Client: The target is a DUF4911 domain-containing protein from a Phycisphaerae bacterium.

Target sequence: MKTLRFDIHLRRMEVLPRILLLIARLGGTVQAVRAADGRVDLTIETPDEVAHRFGPQIGRIVEVTEVHPLDVAAEAPAGDA

Starting nanobody: QVQLVESGGGSVQAGGSLRLSCAASGSISSIAMTGWYRQAPGKQRELVAAIISDGPTYYADFVKGRFTISRDNAKNTVYLQMNSLKPEDTAVYYCKALVRGRGRPITYEFYWGQGTQVTVSS

In silico complex, binder last:
Amino acid sequence: MKTLRFDIHLRRMEVLPRILLLIARLGGTVQAVRAADGRVDLTIETPDEVAHRFGPQIGRIVEVTEVHPLDVAAEAPAGDA
Amino acid sequence: QVQLVESGGGSVQAGGSLRLSCAASGSISSIAMTGWYRQAPGKQRELVAAIISDGPTYYADFVKGRFTISRDNAKNTVYLQMNSLKPEDTAVYYCKALVRGRGRPITYEFYWGQGTQVTVSS
């Protein structure tokens, strides 16, 4: 199993559910999503053998303008904002 | 904050039916997506079915033809109708919802329910 994280740029936030359905179809499990203002920070867990398919497949969705892999960061302290 | 409450689980004999409900409450504008997951002892959690706000659905291959996911937006409730149940369907079933928050900017968060046990005996 492998954890992937993406910064995804959308023209419209209404596309987010279609991205999540794609994740499910590819065999991934969504672990976290933070989404605002056309930006999505998405963390997924995936079998190693399909991990390379997620970025390209997300990028094929018409309303998705950018897809960038992010480092999977250690958890930041919760509760400050 | 949002709470999801599953209901409708229980014990049935093979071939029987159950209808699971996942009701959302709290400060929500709308539910963008709901999925049903299940986890049997010693197995990984797996997606069973999902529905997004404008209607498209997904069913895992192992449940196609037996289960139907549906939504009542007025009640913020999603249902999983499970027919022709098999002992292999025995698991804890969880709902997971993507909820659009109130305010600006518009944000989306996932919430999990606590789970409901489904037991199918032969």

Consultant: All structures and binding outcomes here are computed predictions, not experimental measurements.

Client: What does I52P/Y108I do to the nanobody?

Consultant: It gives a predicted loss, so the starting design remains the template. Binder Ile52 originally rests against target Pro17, and binder Tyr108 against target Met13 and Leu16. The candidate cannot be placed reliably. Proline may distort CDR2, or isoleucine may reach less of the target helix than tyrosine.

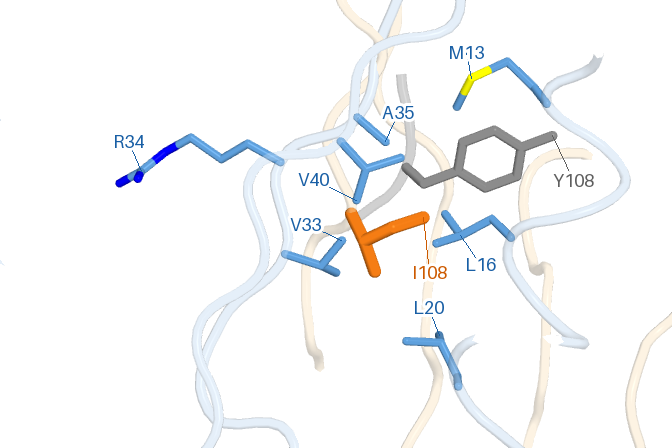
Y108I is overlaid on the template's pose, with the old side chain gray, the new one orange and target residues, including Met13 and Leu16, blue. The close-ups each come from a single predicted structure, whose polar contacts are dashed; only those that persist from model to model count as bonds in the text.

Client: And P56D?

Consultant: Predicted binding is stronger, and this becomes the template. In CDR2, Pro56 only grazes target Leu21, whereas Asp56 forms a salt bridge with target Arg18. Binder Asp54 already pairs with that arginine, so additional negative charge seems to suit this spot.

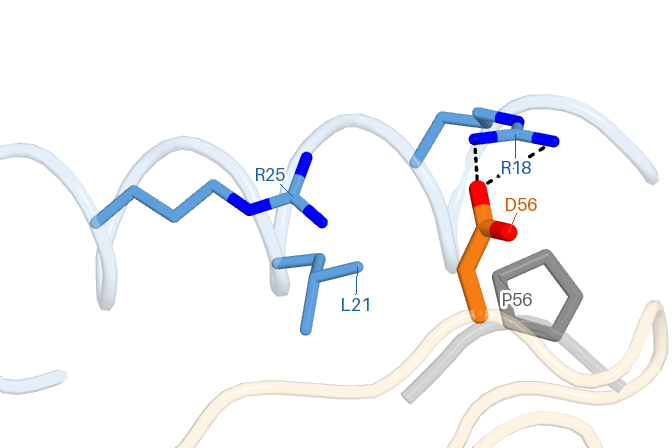
P56D is shown with target Arg18, Leu21 and Arg25.

Client: How does M33F/P105S/F110Y fare?

Consultant: It is favored by the calculation, and all three replacements carry forward. In CDR3, Tyr110 keeps phenylalanine's packing against target Leu20, Val30 and Val33 and adds a hydrogen bond to the Val30 backbone. In CDR1, Phe33 meets target Leu20, where methionine also reaches Leu21. Binder position 105 makes no lasting contact either way, while binder Tyr108 gains target Pro17. The hydrogen bond plausibly helps, but no replacement is isolated.

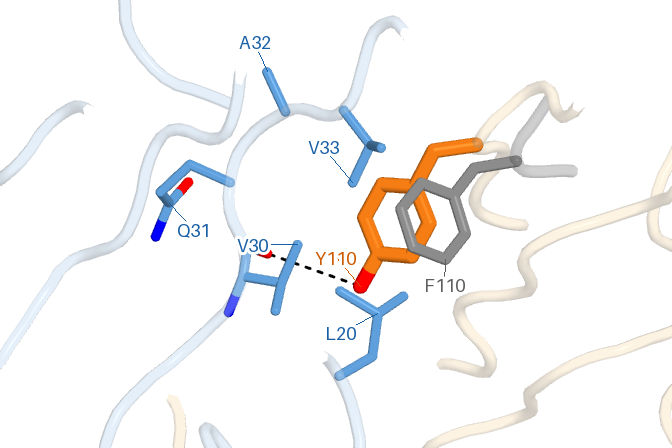
F110Y is shown with target Leu20, Val30 and Val33.

Client: What about F33I?

Consultant: It is expected to be a weaker binder. Binder Ile33 touches target Leu21 as well as Leu20, but despite some new packing elsewhere, binder Ala32, Leu98 and Tyr108 lose target Pro17, Leu16 and Met13, respectively. The larger phenylalanine may seat the neighboring loops better on the helix.

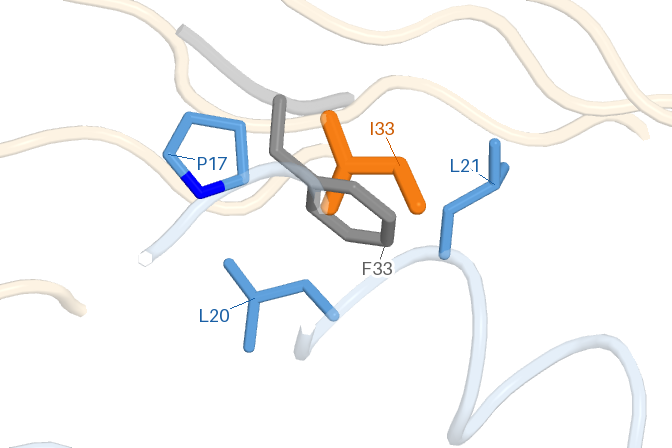
F33I appears beside target Pro17, Leu20 and Leu21.

Client: And Y108F/Y110E?

Consultant: That is a large predicted loss, and the binder shifts. Its Phe108 keeps target Leu16 but trades Met13 and Pro17 for Val33. Its Glu110 merely brushes target Thr29 and Val30, without tyrosine's packing or hydrogen bond. A carboxylate probably suits this nonpolar patch poorly, though both replacements may contribute.

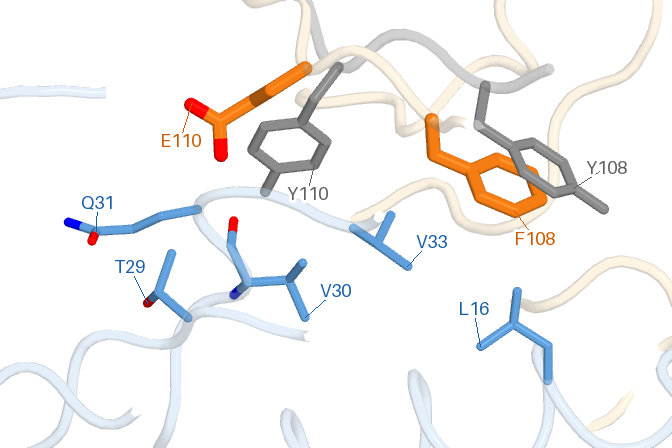
Y108F/Y110E is shown near target Leu16, Val30 and Val33, with the template overlaid on the new pose.

Client: What happens with L98I?

Consultant: It is predicted to be deleterious. Leu98 in CDR3 sits among target Leu16, Pro17, Leu20 and Val33, whereas Ile98 reaches target Leu20 and Val30. Binder Tyr110 also loses its hydrogen bond, and binder Tyr108 leaves target Met13 and Pro17. The isomers are similarly hydrophobic, so branching nearer the backbone is the likely problem.

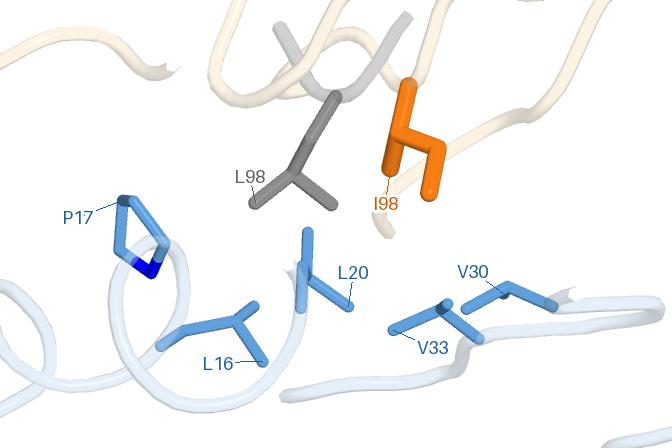
L98I is shown among target Leu16, Pro17, Leu20, Val30 and Val33.

Client: How about T57I/Y108P/Y110I?

Consultant: Predicted binding is much weaker. In CDR2, Thr57's backbone hydrogen bond to target Arg25 gives way to a glancing contact with target Leu21. Binder Pro108 retains only target Leu16, and binder Ile110 meets target Val30 and Gln31 without a hydrogen bond. Binder Thr107 gains one to the target Ala35 backbone, which apparently cannot offset the combined losses.

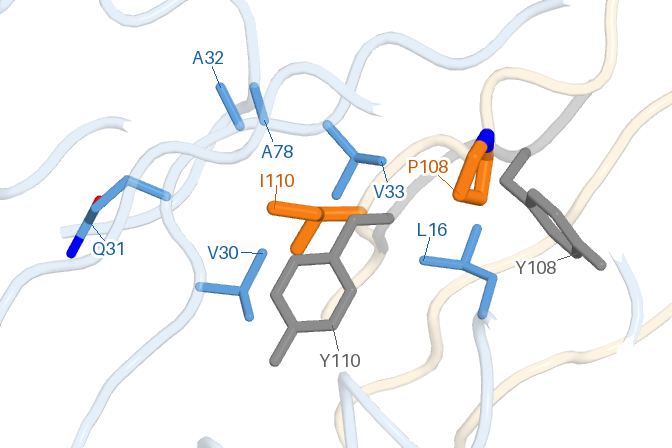
Y108P/Y110I is shown near target Leu16, Val30 and Gln31, with the template overlaid on the new pose.

Client: And F33M/D56P/Y110L?

Consultant: The calculation disfavors it. Binder Met33 spreads over target Pro17, Leu20 and Leu21, but both binder positions 54 and 56 lose their salt bridges to target Arg18. Binder Leu110 keeps target Val30 and Val33 while giving up Leu20 and the hydrogen bond. Broader packing in one place seems not to repay these losses.

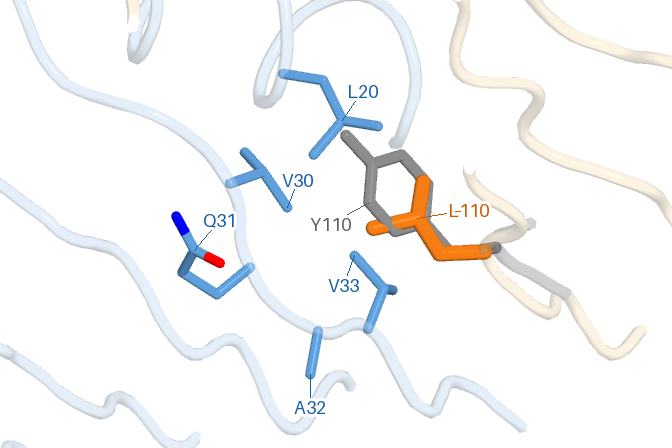
Y110L appears with target Leu20, Val30 and Val33.

Client: What comes of F33K/I52W/Y58E?

Consultant: A large predicted loss, with no dependable binding arrangement. In the template, Phe33 covers target Leu20, Ile52 lies against target Pro17, Arg18 and Leu21, and Tyr58 against target Ala24 and Arg25. Burying charge or crowding the helix with tryptophan could each be costly.

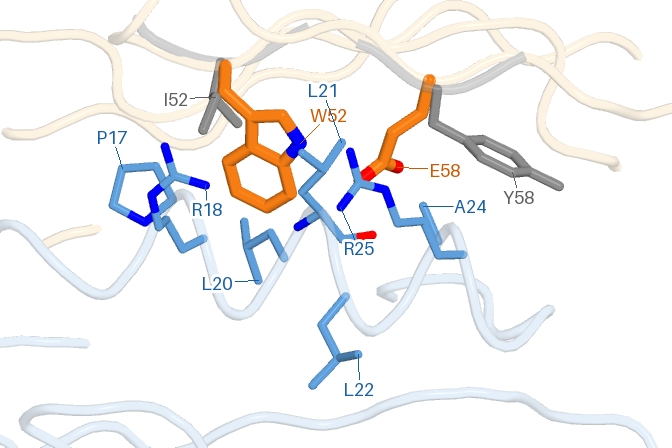
I52W/Y58E is overlaid on the template's pose beside target Pro17, Arg18, Leu21 and Arg25.

Client: What about F33V/Y110M?

Consultant: This candidate is expected to be a much weaker binder. Its Val33 keeps target Leu20 and adds Pro17. Its Met110 lies on target Val30 and Gln31, losing Leu20, Val33 and the hydrogen bond. Hydrophobicity alone seems insufficient to replace this pair of rings.

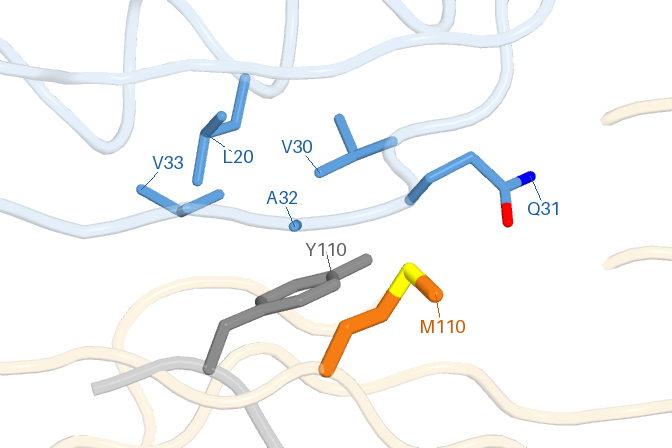
Y110M is shown with target Leu20, Val30, Gln31 and Val33.

Client: And D54G/L98V?

Consultant: It is strongly disfavored, and its placement is too uncertain to assign contacts. Glycine removes the binder carboxylate that pairs with target Arg18 from position 54, while valine shortens the side chain nestled among target Leu16, Pro17, Leu20 and Val33. Either could matter.

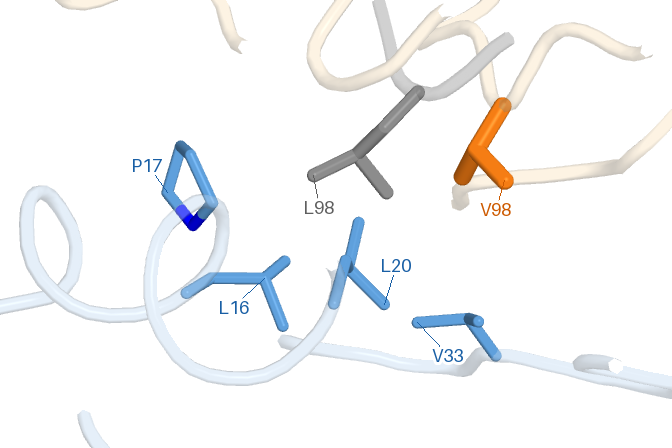
L98V appears among target Leu16, Pro17, Leu20 and Val33.

Client: What does Y110W do?

Consultant: Predicted binding is weaker. Binder Trp110 still covers target Val30 and Val33 but loses Leu20 and the backbone hydrogen bond, and binder Tyr108 slips off target Pro17. This single replacement suggests that tyrosine's shape and hydroxyl matter more than aromatic area.

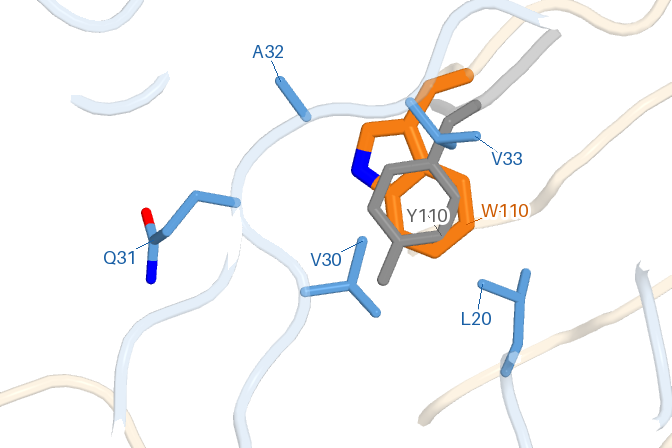
Y110W is shown beside target Leu20, Val30 and Val33.

Client: How does A32E/T57N compare?

Consultant: It is predicted to be beneficial and becomes the template. Glu32 in CDR1 rests on target Pro17 just as alanine does, and binder Asn57 preserves the backbone hydrogen bond to target Arg25. These unchanged contacts do not explain the gain.

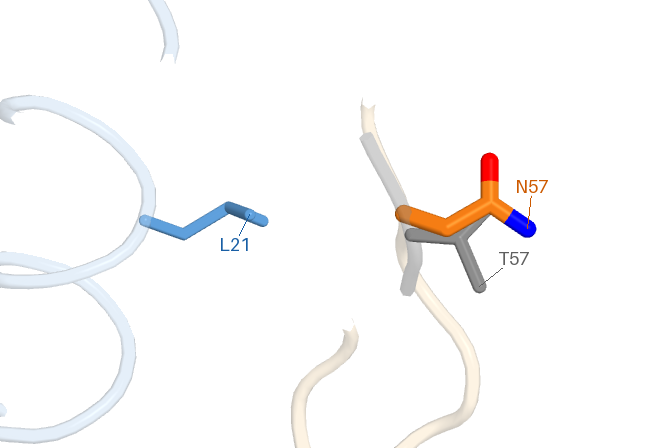
T57N is shown near target Leu21.

Client: And I52L/R100E/Y110F?

Consultant: The predicted loss is large, and no trustworthy complex emerges. Binder Phe110 lacks the hydroxyl for bonding to target Val30, and Leu52 reshapes a side chain fitted against target Pro17, Arg18 and Leu21. Binder Arg100 has no persistent target contact, though reversing its charge might affect CDR3. The effects cannot be separated.

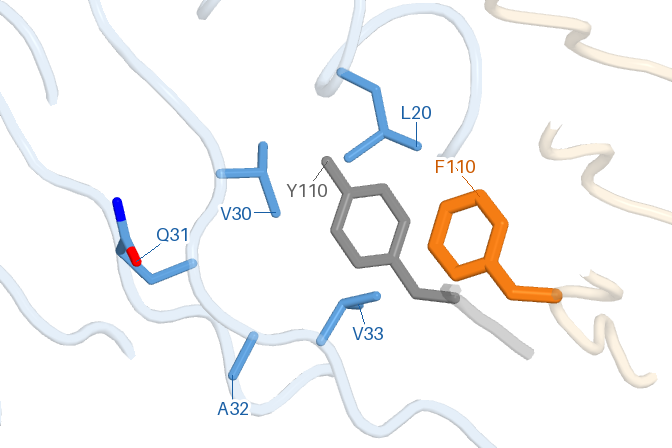
Y110F appears with target Leu20 and Val30 through Val33.

Client: What about F33W/N57D/Y58R?

Consultant: It is predicted to be strongly deleterious, with the binding geometry unresolved. Tryptophan may overfill the space where binder Phe33 now meets target Leu20 and Leu21. Binder Asn57 and Tyr58 both engage target Arg25, which an incoming arginine might repel.

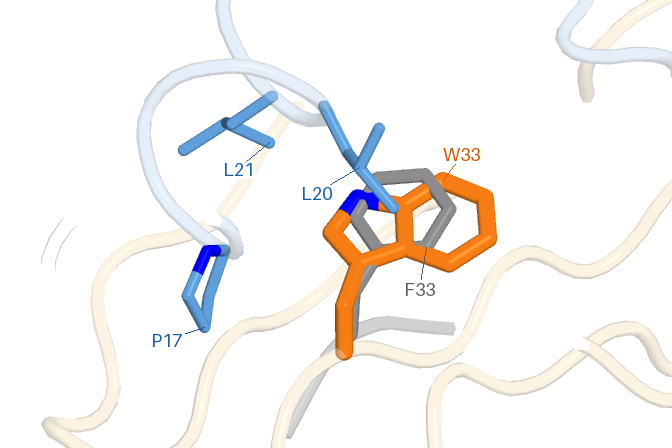
F33W is shown with target Pro17, Leu20 and Leu21.

Client: And Y58K/R104G?

Consultant: It is predicted to be neutral, so the template stays. Binder Lys58 keeps the packing against target Arg25 but loses Ala24, and binder Tyr108 loses target Pro17. Position 104 in CDR3 has no stable contact before or after. The ring at 58 appears dispensable here, and a positive charge tolerable, so repulsion alone is a doubtful explanation for the previous candidate.

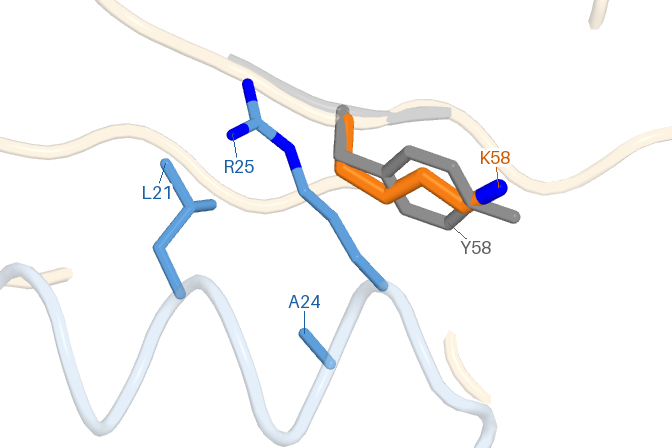
Y58K appears beside target Leu21, Ala24 and Arg25.

Client: What happens with F33S?

Consultant: Predicted binding is far weaker, and the candidate has no reliable docking position. Small, polar serine presumably cannot cover target Leu20 and Leu21 as binder Phe33 does. With nothing else replaced, the loss traces to this position.

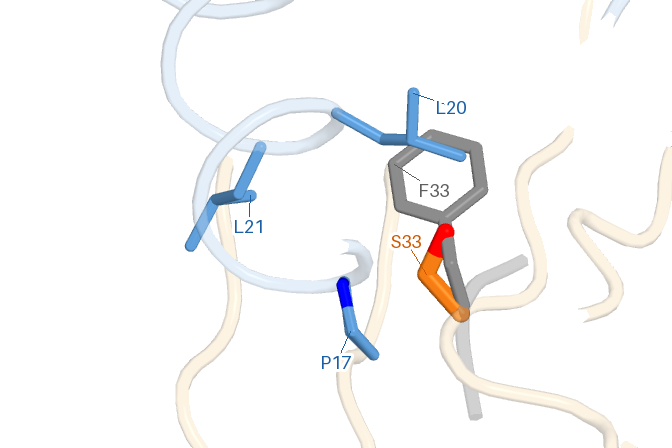
F33S is overlaid on the template's pose near target Pro17, Leu20 and Leu21.

Client: And E32V/D54Y?

Consultant: The calculation strongly disfavors it. Binder Val32 still touches target Pro17, but Tyr54 exchanges the salt bridge with target Arg18 for packing against target Glu14. Binder Ile52 also loses that arginine, while binder Tyr108 gains a backbone hydrogen bond with target Ala35. The missing charge pair is a plausible cause, though it is not isolated.

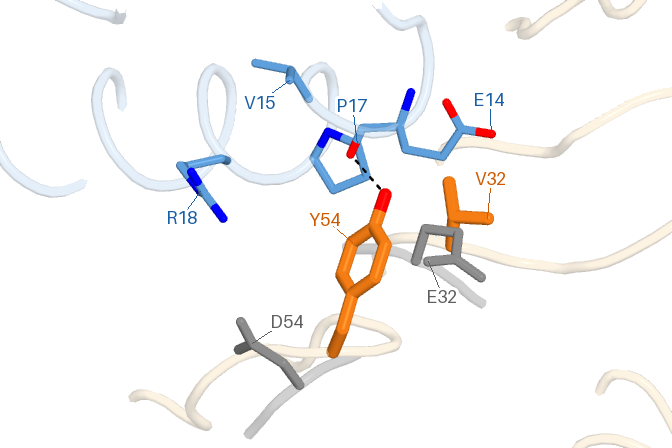
E32V/D54Y is shown with target Glu14, Pro17 and Arg18.

Client: Which design is best overall?

Consultant: The template carrying A32E/M33F/P56D/T57N/P105S/F110Y. It is expected to be a much stronger binder than the start, with moderate confidence in its modelled interface.

Its sequence: QVQLVESGGGSVQAGGSLRLSCAASGSISSIEFTGWYRQAPGKQRELVAAIISDGDNYYADFVKGRFTISRDNAKNTVYLQMNSLKPEDTAVYYCKALVRGRGRSITYEYYWGQGTQVTVSS

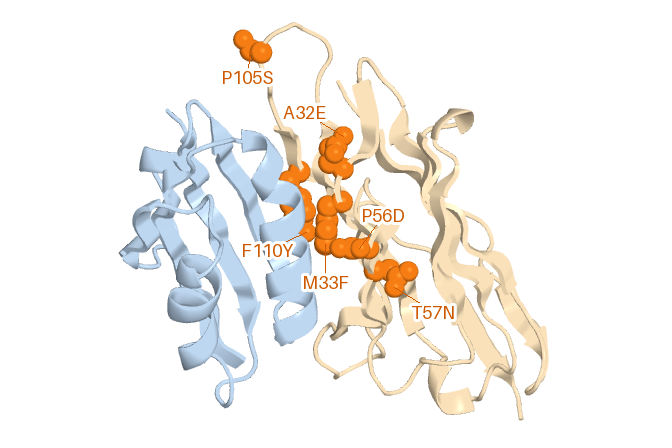
The whole complex shows the target in pale blue and the binder in pale orange, with replaced side chains as orange spheres.

Client: What does this target want from a binder?

Consultant: The predictions favor closely fitted hydrophobic side chains over the target helix at Leu16, Pro17, Leu20 and Leu21, and the neighboring strand at Val30 and Val33. On the binder, single replacements support phenylalanine at 33, leucine at 98 and tyrosine at 110, which also hydrogen-bonds to that strand's backbone. Binder Ile52 and Tyr108 extend the packing, although their evidence comes only from combined replacements.

Beside this patch, the predictions favor aspartates at binder positions 54 and 56, paired with target Arg18, with the clearest evidence for 56. Binder Glu32 and Asn57 are favored together for unclear reasons, and positions 58 and 104 show some latitude.

They argue against shrinking binder Phe33, moving the branch of Leu98, enlarging Tyr110 or removing its hydroxyl, and giving up the acidic pair. Even a chemically similar replacement can bring a predicted loss when its shape differs.